# Shaping a Helical Binder for a Mixed Greasy and Charged Surface

The target is a SocA-like Panacea domain-containing antitoxin protein from Eubacteriales; the sequence shown may be one domain of it.

Target sequence: MEAKTFAAFLVDSLGQIKGKKAFQKFVYLAKAHGISINHAYKMHYYGPYSETLAEEFDDIYREDVVDLKKQNDYIYVKGSKTKEALTQGQEEIKDHQAPLELLLQRFGHMTPRELEIYSTTHFVWRIQLIFKRPTDRNTIIEETKKAKFPKFNIHEIERAYDDLVEWGLINSK

The binder is a small helical protein.

Starting binder: SEFLREMREIMVKFDPFDLGIALNALFEMEDLDKEEIQEVSDYFERNASPENREIARQVVAEVRKERGI

This is the structural model for those sequences.
Amino acid sequence: MEAKTFAAFLVDSLGQIKGKKAFQKFVYLAKAHGISINHAYKMHYYGPYSETLAEEFDDIYREDVVDLKKQNDYIYVKGSKTKEALTQGQEEIKDHQAPLELLLQRFGHMTPRELEIYSTTHFVWRIQLIFKRPTDRNTIIEETKKAKFPKFNIHEIERAYDDLVEWGLINSK
Amino acid sequence: SEFLREMREIMVKFDPFDLGIALNALFEMEDLDKEEIQEVSDYFERNASPENREIARQVVAEVRKERGI
């Protein structure tokens, strides 16, 4: 799925995107649901982040697919080209309807802070899995706490981990 | 190194999501020089799917920019 199509889908479905960092986390979580959006992610101070996606989001804004609601708040809303982008991407949206609906249901109402907690927890799990390191609940919670100390308390991380397991986005061992 | 050779042979077959994460992590864990980064780049150009070539190009370009090489 093109990032432009996904950005248009988000502002149409949610009414707004609460900042560039929130958009980064929505794309990460969409990829965790199996939606192919081809931007490479790494851990950043503010959680999972993709430089190439940041650059493309600036282009998406310049193309009027999204617009700023309040410049000091950096909230993005529908732009003059949102409908055109949805029409161009309608087959991609149709092909991913089920995982897109789950994404909105699970994460659409979350704050930028909550999106960061969930995406960081998932990223820590994915790193451990890729490099064949321990993936048990206590290890993932501890490693996530270390990665974000002191920003997130352990109860926030535990809630995120348990939700991600319940939703099948993390496989507990 | 043997680790680098083994990891890139495994990684080349990853889905693009995992490849991006794995390759970024590899470059952070290993202090690769300019020639070693080029060898990884060439390996993915020769052996990867079109999607995974694109992901590898993104990661290599970012590392080169960050390191000034």

The site poses two chemical problems side by side. One part is greasy, with target residues Tyr28, Phe123, Ile127, Ile130 and Phe131. Around it lie the positive charges of Lys31, Lys42, Arg126 and Lys132, the negative charges of Glu51 and Glu55, and a polar loop running from Ser36 to Lys42. A binder must bury oil against oil while giving each charge and polar group a suitable partner.

Both the structures and the outcomes below are computed: each effect reflects how a modelled interface is scored, and no experiment has confirmed any of them. Each step is compared with the incumbent, the best design so far.

## Step 1: Pro16Asn, Asn24Phe, Glu51Phe, Lys65Phe

Together, the mutations Pro16Asn, Asn24Phe, Glu51Phe and Lys65Phe are predicted to destabilize the complex strongly, so the starting design remains the incumbent. In it, helix 2's Asn24 hydrogen-bonds to the backbone of target Tyr41 and lies against Lys42, while helix 4's Glu51 hydrogen-bonds to Asn38. Pro16 and Lys65 make only light contacts. The variant has no reliably modelled interface. Phenylalanine cannot replace the side-chain hydrogen bonds, which probably contributes.

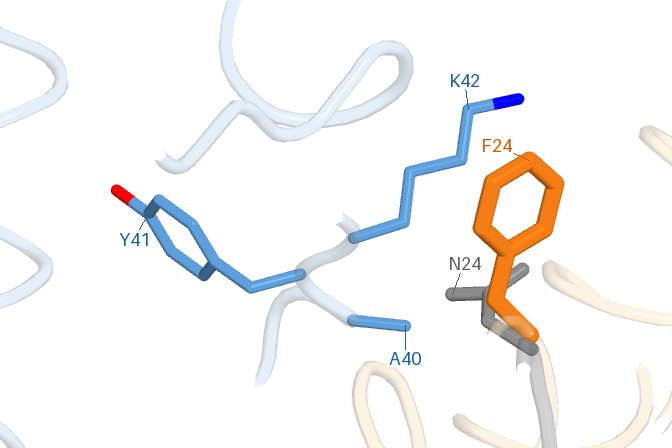
Binder mutation Asn24Phe, with the old side chain in gray, the new one in orange and target residues Ala40, Tyr41 and Lys42 in blue, the variant being laid onto the earlier pose. Dashes in these pictures mark polar contacts in a single prediction; a bond that most other predictions lack is treated as absent in the text.

## Step 2: Ile21Val, Ala22Ile

With Ile21Val and Ala22Ile in helix 2, predicted binding is greatly reduced, and the incumbent stays. Ile21 sits among target Phe123, Ile127 and Ile130; neighboring Ala22 only grazes Ile130 and Phe131. The new arrangement is not modelled with confidence. One side chain shrinks as the other grows, so a poorer fit is plausible, but the pair cannot be separated.

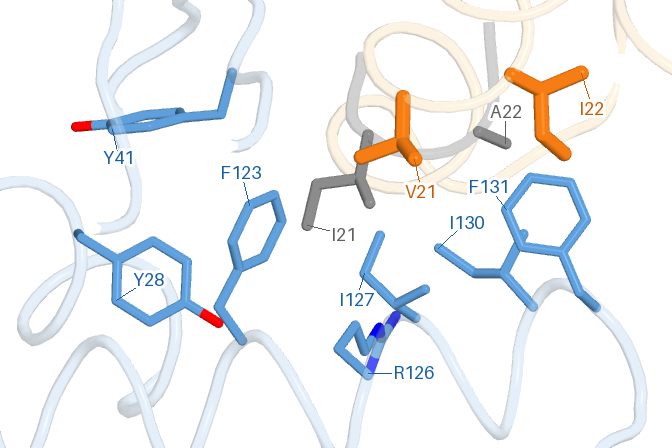
Binder mutations Ile21Val and Ala22Ile near target Tyr28, Tyr41, Phe123, Arg126, Ile127, Ile130 and Phe131.

## Step 3: Glu2Ala, Met7Glu, Ile55Gln, Glu62Thr

The set Glu2Ala, Met7Glu, Ile55Gln and Glu62Thr is computed to be highly unfavorable; none is carried forward. Met7, in helix 1, covers target Phe131, and Ile55, in helix 4, covers Asn38 and His39. Glu62 pairs with Lys42 but also sits near the like-charged Glu51. Glu2 has no lasting contact. No trustworthy interface emerges for the variant. Putting a charge at position 7, against an aromatic ring, is a likely burden.

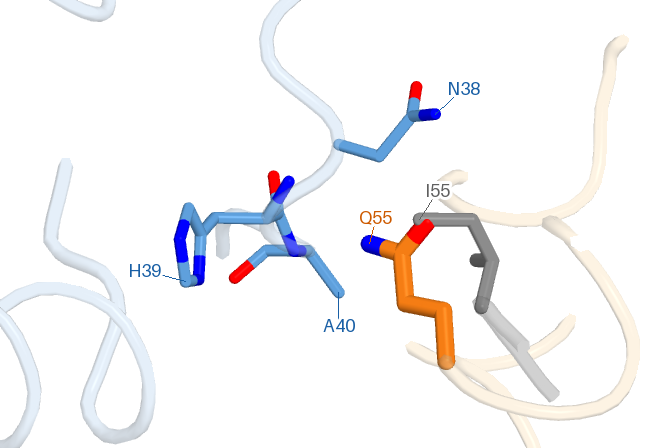
Binder mutation Ile55Gln near target Asn38, His39 and Ala40, with the variant laid onto the earlier pose.

## Step 4: Phe17Leu, Leu26Phe

Phe17Leu and Leu26Phe, both in helix 2, leave predicted binding essentially unchanged, and the incumbent is kept. Phe17 touches target Tyr28, Lys31, Ala32 and His122; Leu17 keeps only the first two. Position 26 loses its slight contact with Phe131, and Met7 leaves that residue too. Glu51 now bonds to Asn38 through its own backbone rather than its side chain. Leucine is still greasy, which may soften the loss of area.

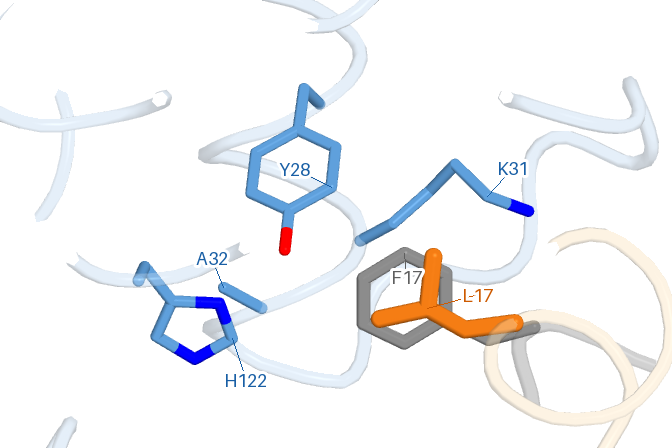
Binder mutation Phe17Leu near target Tyr28, Lys31, Ala32 and His122.

## Step 5: Glu28Trp, Glu51Leu

Glu28Trp and Glu51Leu together are expected to reduce affinity sharply, so the incumbent holds. Glu28, in helix 2, lightly touches target Lys42, and Glu51 hydrogen-bonds to Asn38. Neither replacement keeps a steady contact. Phe17 also loses Ala32 and His122, and Ile55 loses Asn38. Both mutations remove a negative charge from a site rich in lysine and polar groups, a plausible part of the cost.

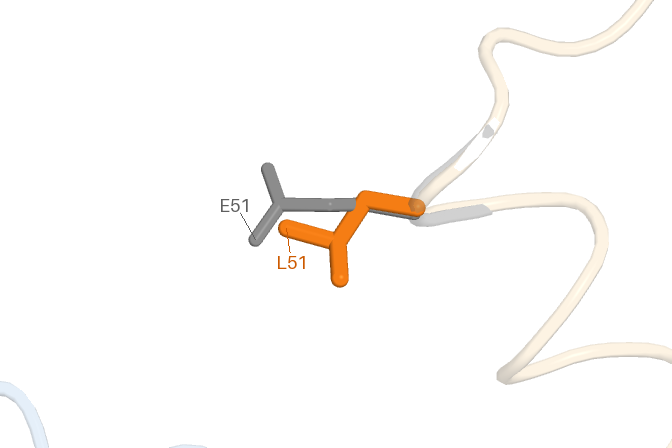
Binder mutation Glu51Leu, with the old binder laid onto the new pose and no target residue close enough to be drawn.

## Step 6: Ile21Phe, Glu66Asp

The combination Ile21Phe and Glu66Asp is predicted to bind much worse, leaving the incumbent in place. Ile21 fills the space beside target Phe123, Ile127 and Ile130, while Glu66, in helix 4, forms a salt bridge with Lys42. The model gives no dependable view of the new contacts. Phenylalanine may be too large for the space isoleucine occupies, though the shorter acid at 66 could also matter.

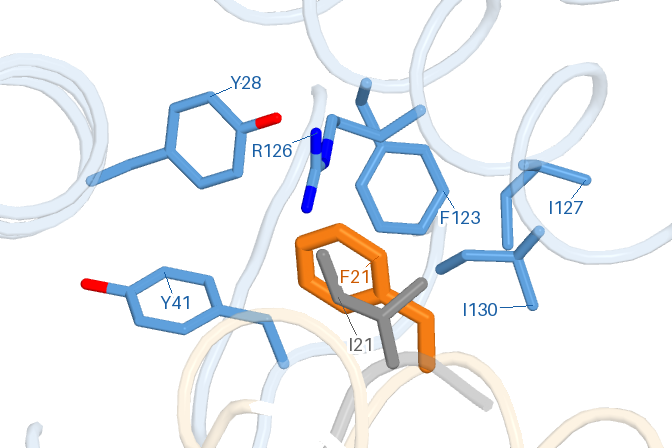
Binder mutation Ile21Phe near target Tyr28, Tyr41, Phe123, Arg126, Ile127 and Ile130.

## Step 7: Pro16Val, Lys65Gln

Pro16Val, at the start of helix 2, and Lys65Gln, in helix 4, are together predicted to destabilize the complex strongly; the incumbent stands. Pro16 grazes target Asn38, and Val16 grazes Ser36 as well. Lys65 lies near Glu55, but Gln65 has no steady partner. Losing a positive charge near an acid may hurt, yet these small contact changes do not account for so large a drop.

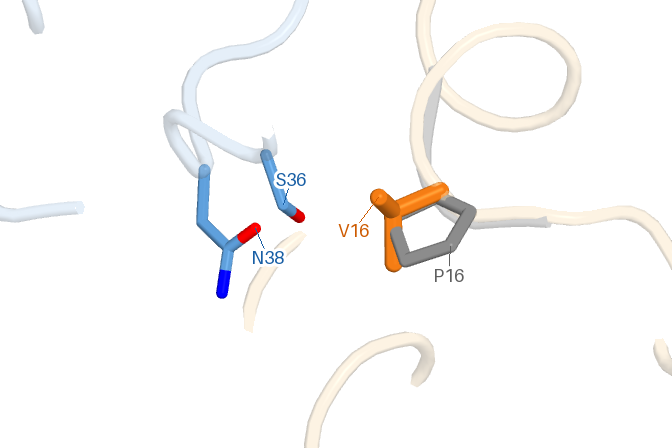
Binder mutation Pro16Val near target Ser36 and Asn38.

## Step 8: Asp15Asn, Phe17Ile, Glu62Trp, Glu66Asp

For Asp15Asn, Phe17Ile, Glu62Trp and Glu66Asp as a group, predicted binding is far weaker, and the incumbent survives. Asp15, in a loop, lies near target Arg126. Phe17 covers Tyr28, Lys31, Ala32 and His122, while Glu62 and Glu66 both pair with Lys42. The variant's interface is unresolved. Two of the mutations remove negative charges near basic residues, a reasonable but unisolated explanation.

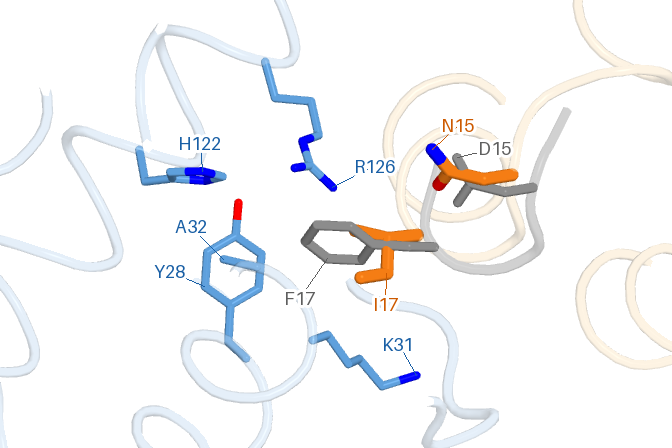
Binder mutations Phe17Ile and Asp15Asn near target Tyr28, Lys31, Ala32, His122 and Arg126.

## Step 9: Ile10Tyr, Glu62Thr

Ile10Tyr and Glu62Thr together are computed to be favorable, and both are carried forward in a new incumbent. Ile10, in helix 1, has no lasting contact; Tyr10 hydrogen-bonds to the backbone of target Ile130 and lies against Lys132. Thr62 gives up the salt bridge with Lys42 but stays against Glu51, now without a like charge facing it. New contacts at 10 and less repulsion at 62 may both help; their shares are unknown.

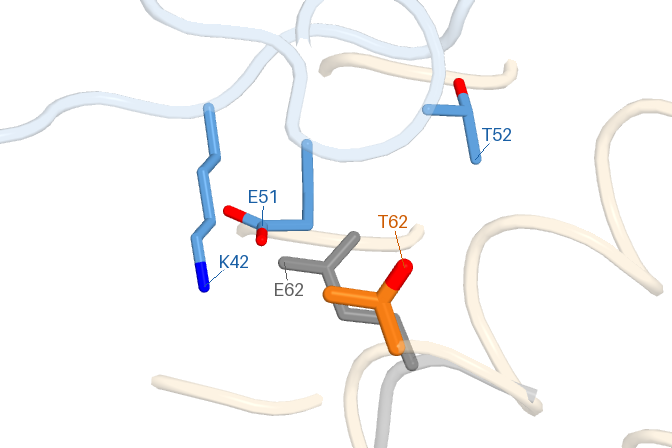
Binder mutation Glu62Thr near target Lys42, Glu51 and Thr52.

## Step 10: Ala22Gly, Ile55Met

Ala22Gly and Ile55Met make no real difference to predicted binding, so the incumbent is retained. Ala22 rests on target Ile130, whereas Gly22 makes only faint contact there and with Phe131. In helix 4, Met55 reaches His39 and Ala40 as well as Asn38, and nearby Gln58 gains His39. Less contact at one position and more at the other may roughly cancel.

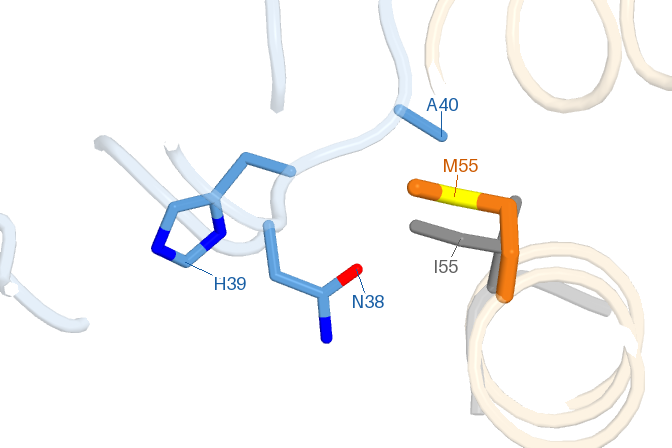
Binder mutation Ile55Met near target Asn38, His39 and Ala40.

## Step 11: Phe14Trp, Ala22Ser, Asn24Asp, Glu28Lys

The group Phe14Trp, Ala22Ser, Asn24Asp and Glu28Lys is expected to reduce affinity greatly, and the incumbent remains. Phe14, in a loop, and Ala22 both lie against target Ile130. Asn24 hydrogen-bonds to the backbone of Tyr41, and Glu28 sits near Lys42 and Met43. The changed contacts cannot be read reliably. Lys28 would bring positive charge toward Lys42, a likely source of repulsion.

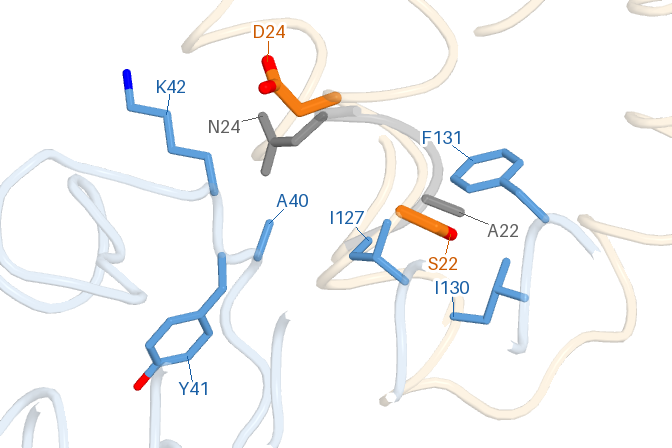
Binder mutations Asn24Asp and Ala22Ser near target Ala40, Tyr41, Lys42, Ile127, Ile130 and Phe131.

## Step 12: Tyr10Ala, Gly20Ala

Tyr10Ala and Gly20Ala are together predicted to bind far worse, so Tyr10 and Gly20 stay in the incumbent. Tyr10 bonds to the backbone of target Ile130 and covers Lys132; Gly20, in helix 2, grazes Ala40 and Tyr41. No firm interface is modelled afterward. Alanine lacks tyrosine's ring and hydroxyl and so cannot make the same contacts, although Gly20Ala may share the blame.

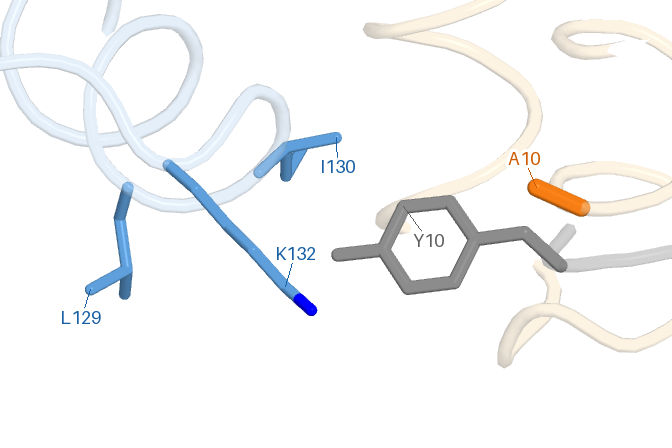
Binder mutation Tyr10Ala near target Leu129, Ile130 and Lys132.

## Step 13: Phe17Tyr, Ile21Val, Asn24Gly, Met29Glu

Phe17Tyr, Ile21Val, Asn24Gly and Met29Glu, all in helix 2, are jointly computed to be strongly unfavorable; the incumbent is unchanged. They alter the contacts with Tyr28 and His122, the Phe123 pocket, the bond to the backbone of Tyr41, and Met29's cover over Phe131, all on the target. The resulting pose is uncertain. A charged Glu29 suits an aromatic neighbor poorly, one probable factor among four.

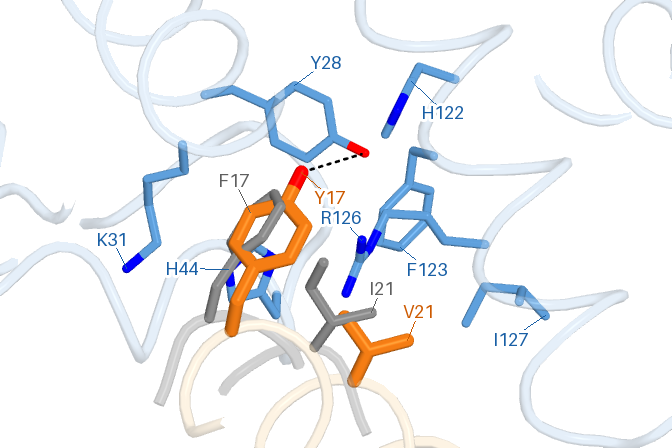
Binder mutations Phe17Tyr and Ile21Val near target Tyr28, Lys31, His44, His122, Phe123, Arg126 and Ile127.

## Step 14: Phe17Leu, Asp18Arg, Glu28Arg, Glu66Gln

With Phe17Leu, Asp18Arg, Glu28Arg and Glu66Gln, the complex is predicted to be severely destabilized, and the incumbent stays. Asp18, in helix 2, forms a salt bridge with target Arg126; Glu66 forms one with Lys42, near which Glu28 also sits. The variant yields no confident contacts. Arg18 would set positive charge against positive charge, which likely weighs heavily, but the group hides individual effects.

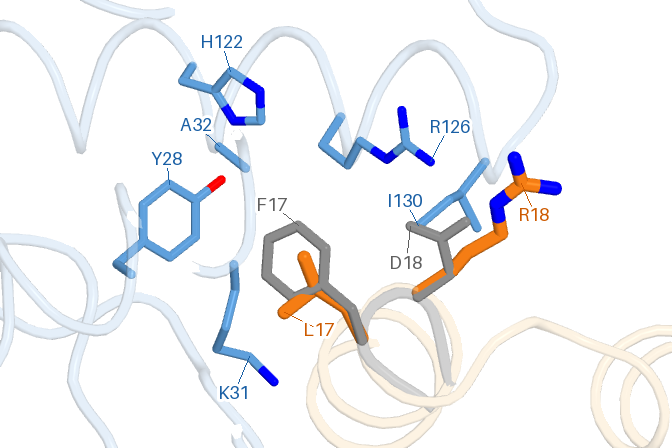
Binder mutations Phe17Leu and Asp18Arg near target Tyr28, Lys31, Ala32, His122, Arg126 and Ile130, with the variant laid onto the earlier pose.

## Step 15: Phe14Trp, Phe17Leu, Ile21Val, Ala25Gln

Phe14Trp, Phe17Leu, Ile21Val and Ala25Gln in combination leave predicted binding much reduced, so the incumbent holds. Trp14 and Val21 keep their predecessors' target partners, and Gln25 adds Ile127 to Phe131. Leu17, however, loses Ala32 and His122 while gaining Arg126, and Tyr10 loses both Ile130 and Lys132. Losing Tyr10's contacts may matter, but the gains elsewhere leave the size of the drop only partly explained.

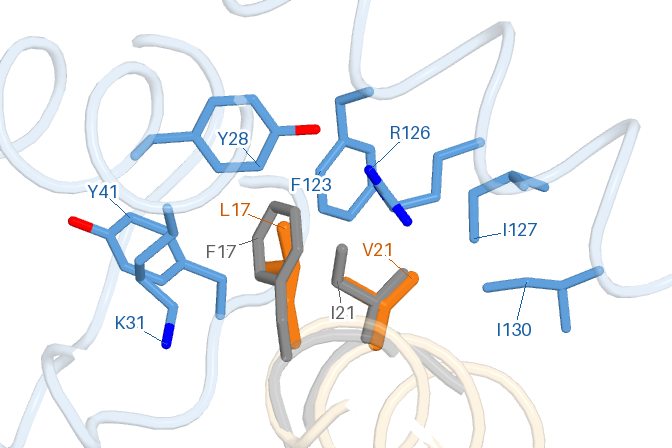
Binder mutations Ile21Val and Phe17Leu near target Tyr28, Lys31, Tyr41, Phe123, Arg126, Ile127 and Ile130.

## Step 16: Tyr10Glu, Phe14Met, Glu30Met, Thr62Glu

Tyr10Glu, Phe14Met, Glu30Met and Thr62Glu are together expected to lower affinity by a wide margin; the incumbent keeps Tyr10 and Thr62. Glu10 forms a salt bridge with target Lys132 but loses the bond to Ile130's backbone. Met14 touches Ile130 only lightly, and position 30, in a loop, has no steady contact either way. Glu62 again faces target Glu51, where like charges probably repel.

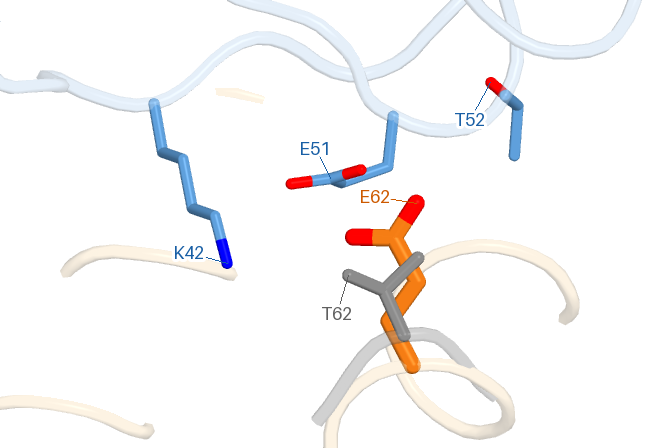
Binder mutation Thr62Glu near target Lys42, Glu51 and Thr52.

## Step 17: Ile21Lys, Ala22Gly, Glu51Gln, Glu66Asp

The mutations Ile21Lys, Ala22Gly, Glu51Gln and Glu66Asp are collectively predicted to bind far worse, and the incumbent is kept. Ile21 occupies the greasy space by target Phe123, Ile127 and Ile130, while Glu51 and Glu66 serve Asn38 and Lys42. The variant's contacts are not defined with confidence. A charged Lys21 is a poor match for greasy surroundings, a likely contributor.

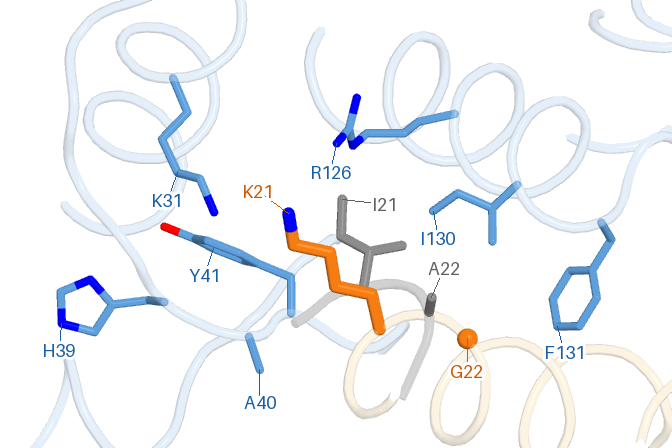
Binder mutations Ile21Lys and Ala22Gly near target Lys31, His39, Ala40, Tyr41, Arg126, Ile130 and Phe131.

## Step 18: Phe14Leu, Ala22Gly, Leu26Phe, Glu28Asp

Phe14Leu, Ala22Gly, Leu26Phe and Glu28Asp together are predicted to stabilize the complex, and all four enter the new incumbent. Leu14 and Gly22 touch target Ile130 more lightly than before, and Phe26 still only grazes Phe131. Asp28 forms a salt bridge with Lys42. Elsewhere, Tyr10 reaches Ile130, Glu51 hydrogen-bonds to Ser36, and Lys65 pairs with Glu51 of the target. Better charge pairing may outweigh the lighter greasy contact, though no single mutation can claim the gain.

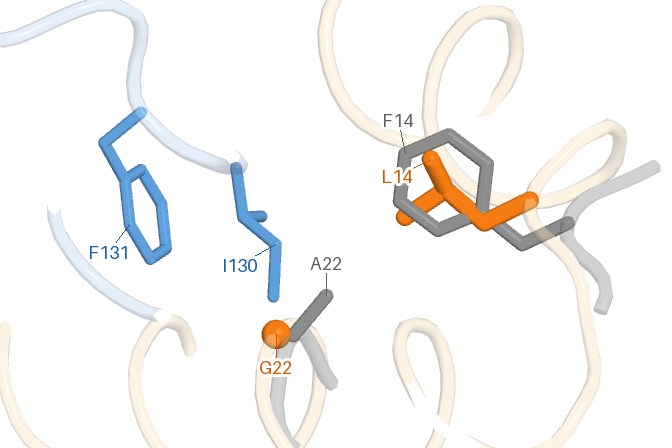
Binder mutations Ala22Gly and Phe14Leu near target Ile130 and Phe131.

## The final design

The best design overall is this incumbent, predicted to bind better than the start. It carries Ile10Tyr, Phe14Leu, Ala22Gly, Leu26Phe, Glu28Asp and Glu62Thr.

Final binder: SEFLREMREYMVKLDPFDLGIGLNAFFDMEDLDKEEIQEVSDYFERNASPENREIARQVVATVRKERGI

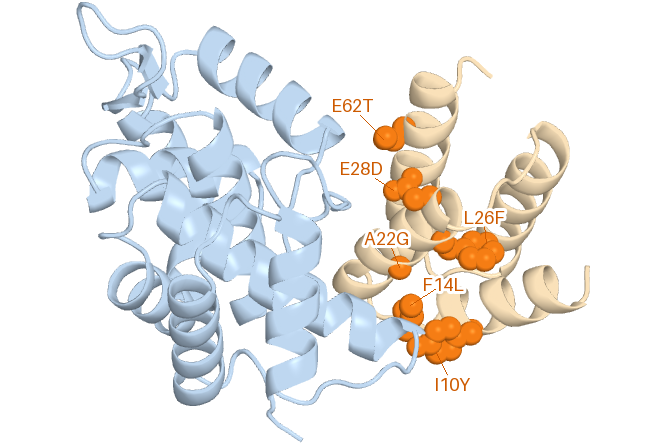
The whole final complex, with the target in pale blue, the binder in pale orange and the side chains that differ from the start as orange spheres.

## What this target wants from a binder

The predictions favor a greasy core on helices 1 and 2. Binder Met7, Met11, Ala25 and Met29 gather around target Phe131, while Ile21 fills the space by Phe123, Ile127 and Ile130. Every variant changing Ile21, whether to valine, phenylalanine or lysine, fares far worse, always alongside other mutations. Phe17 looks best kept large and greasy; leucine is tolerated in one pairing but appears in two poor groups. Position 22 can be as small as glycine.

Around that core, the predictions favor matched polarity and charge. Asn24 suits the backbone of Tyr41, and no replacement tried there does well. Acids at 18, 28 and 66 answer Arg126 and Lys42, with aspartate at 28 part of the best design. Glu51 and Gln58 serve the polar loop, and Lys65 answers target Glu51 and Glu55. Tyr10 adds contacts at Ile130 and Lys132, and uncharged Thr62 avoids crowding target Glu51 with another acid.

What to avoid follows: charge against the greasy patch, positive groups facing Arg126 or Lys42, and extra negative charge at position 62. Because every step combines mutations, these are leanings rather than isolated effects, and whether the design truly binds remains unknown.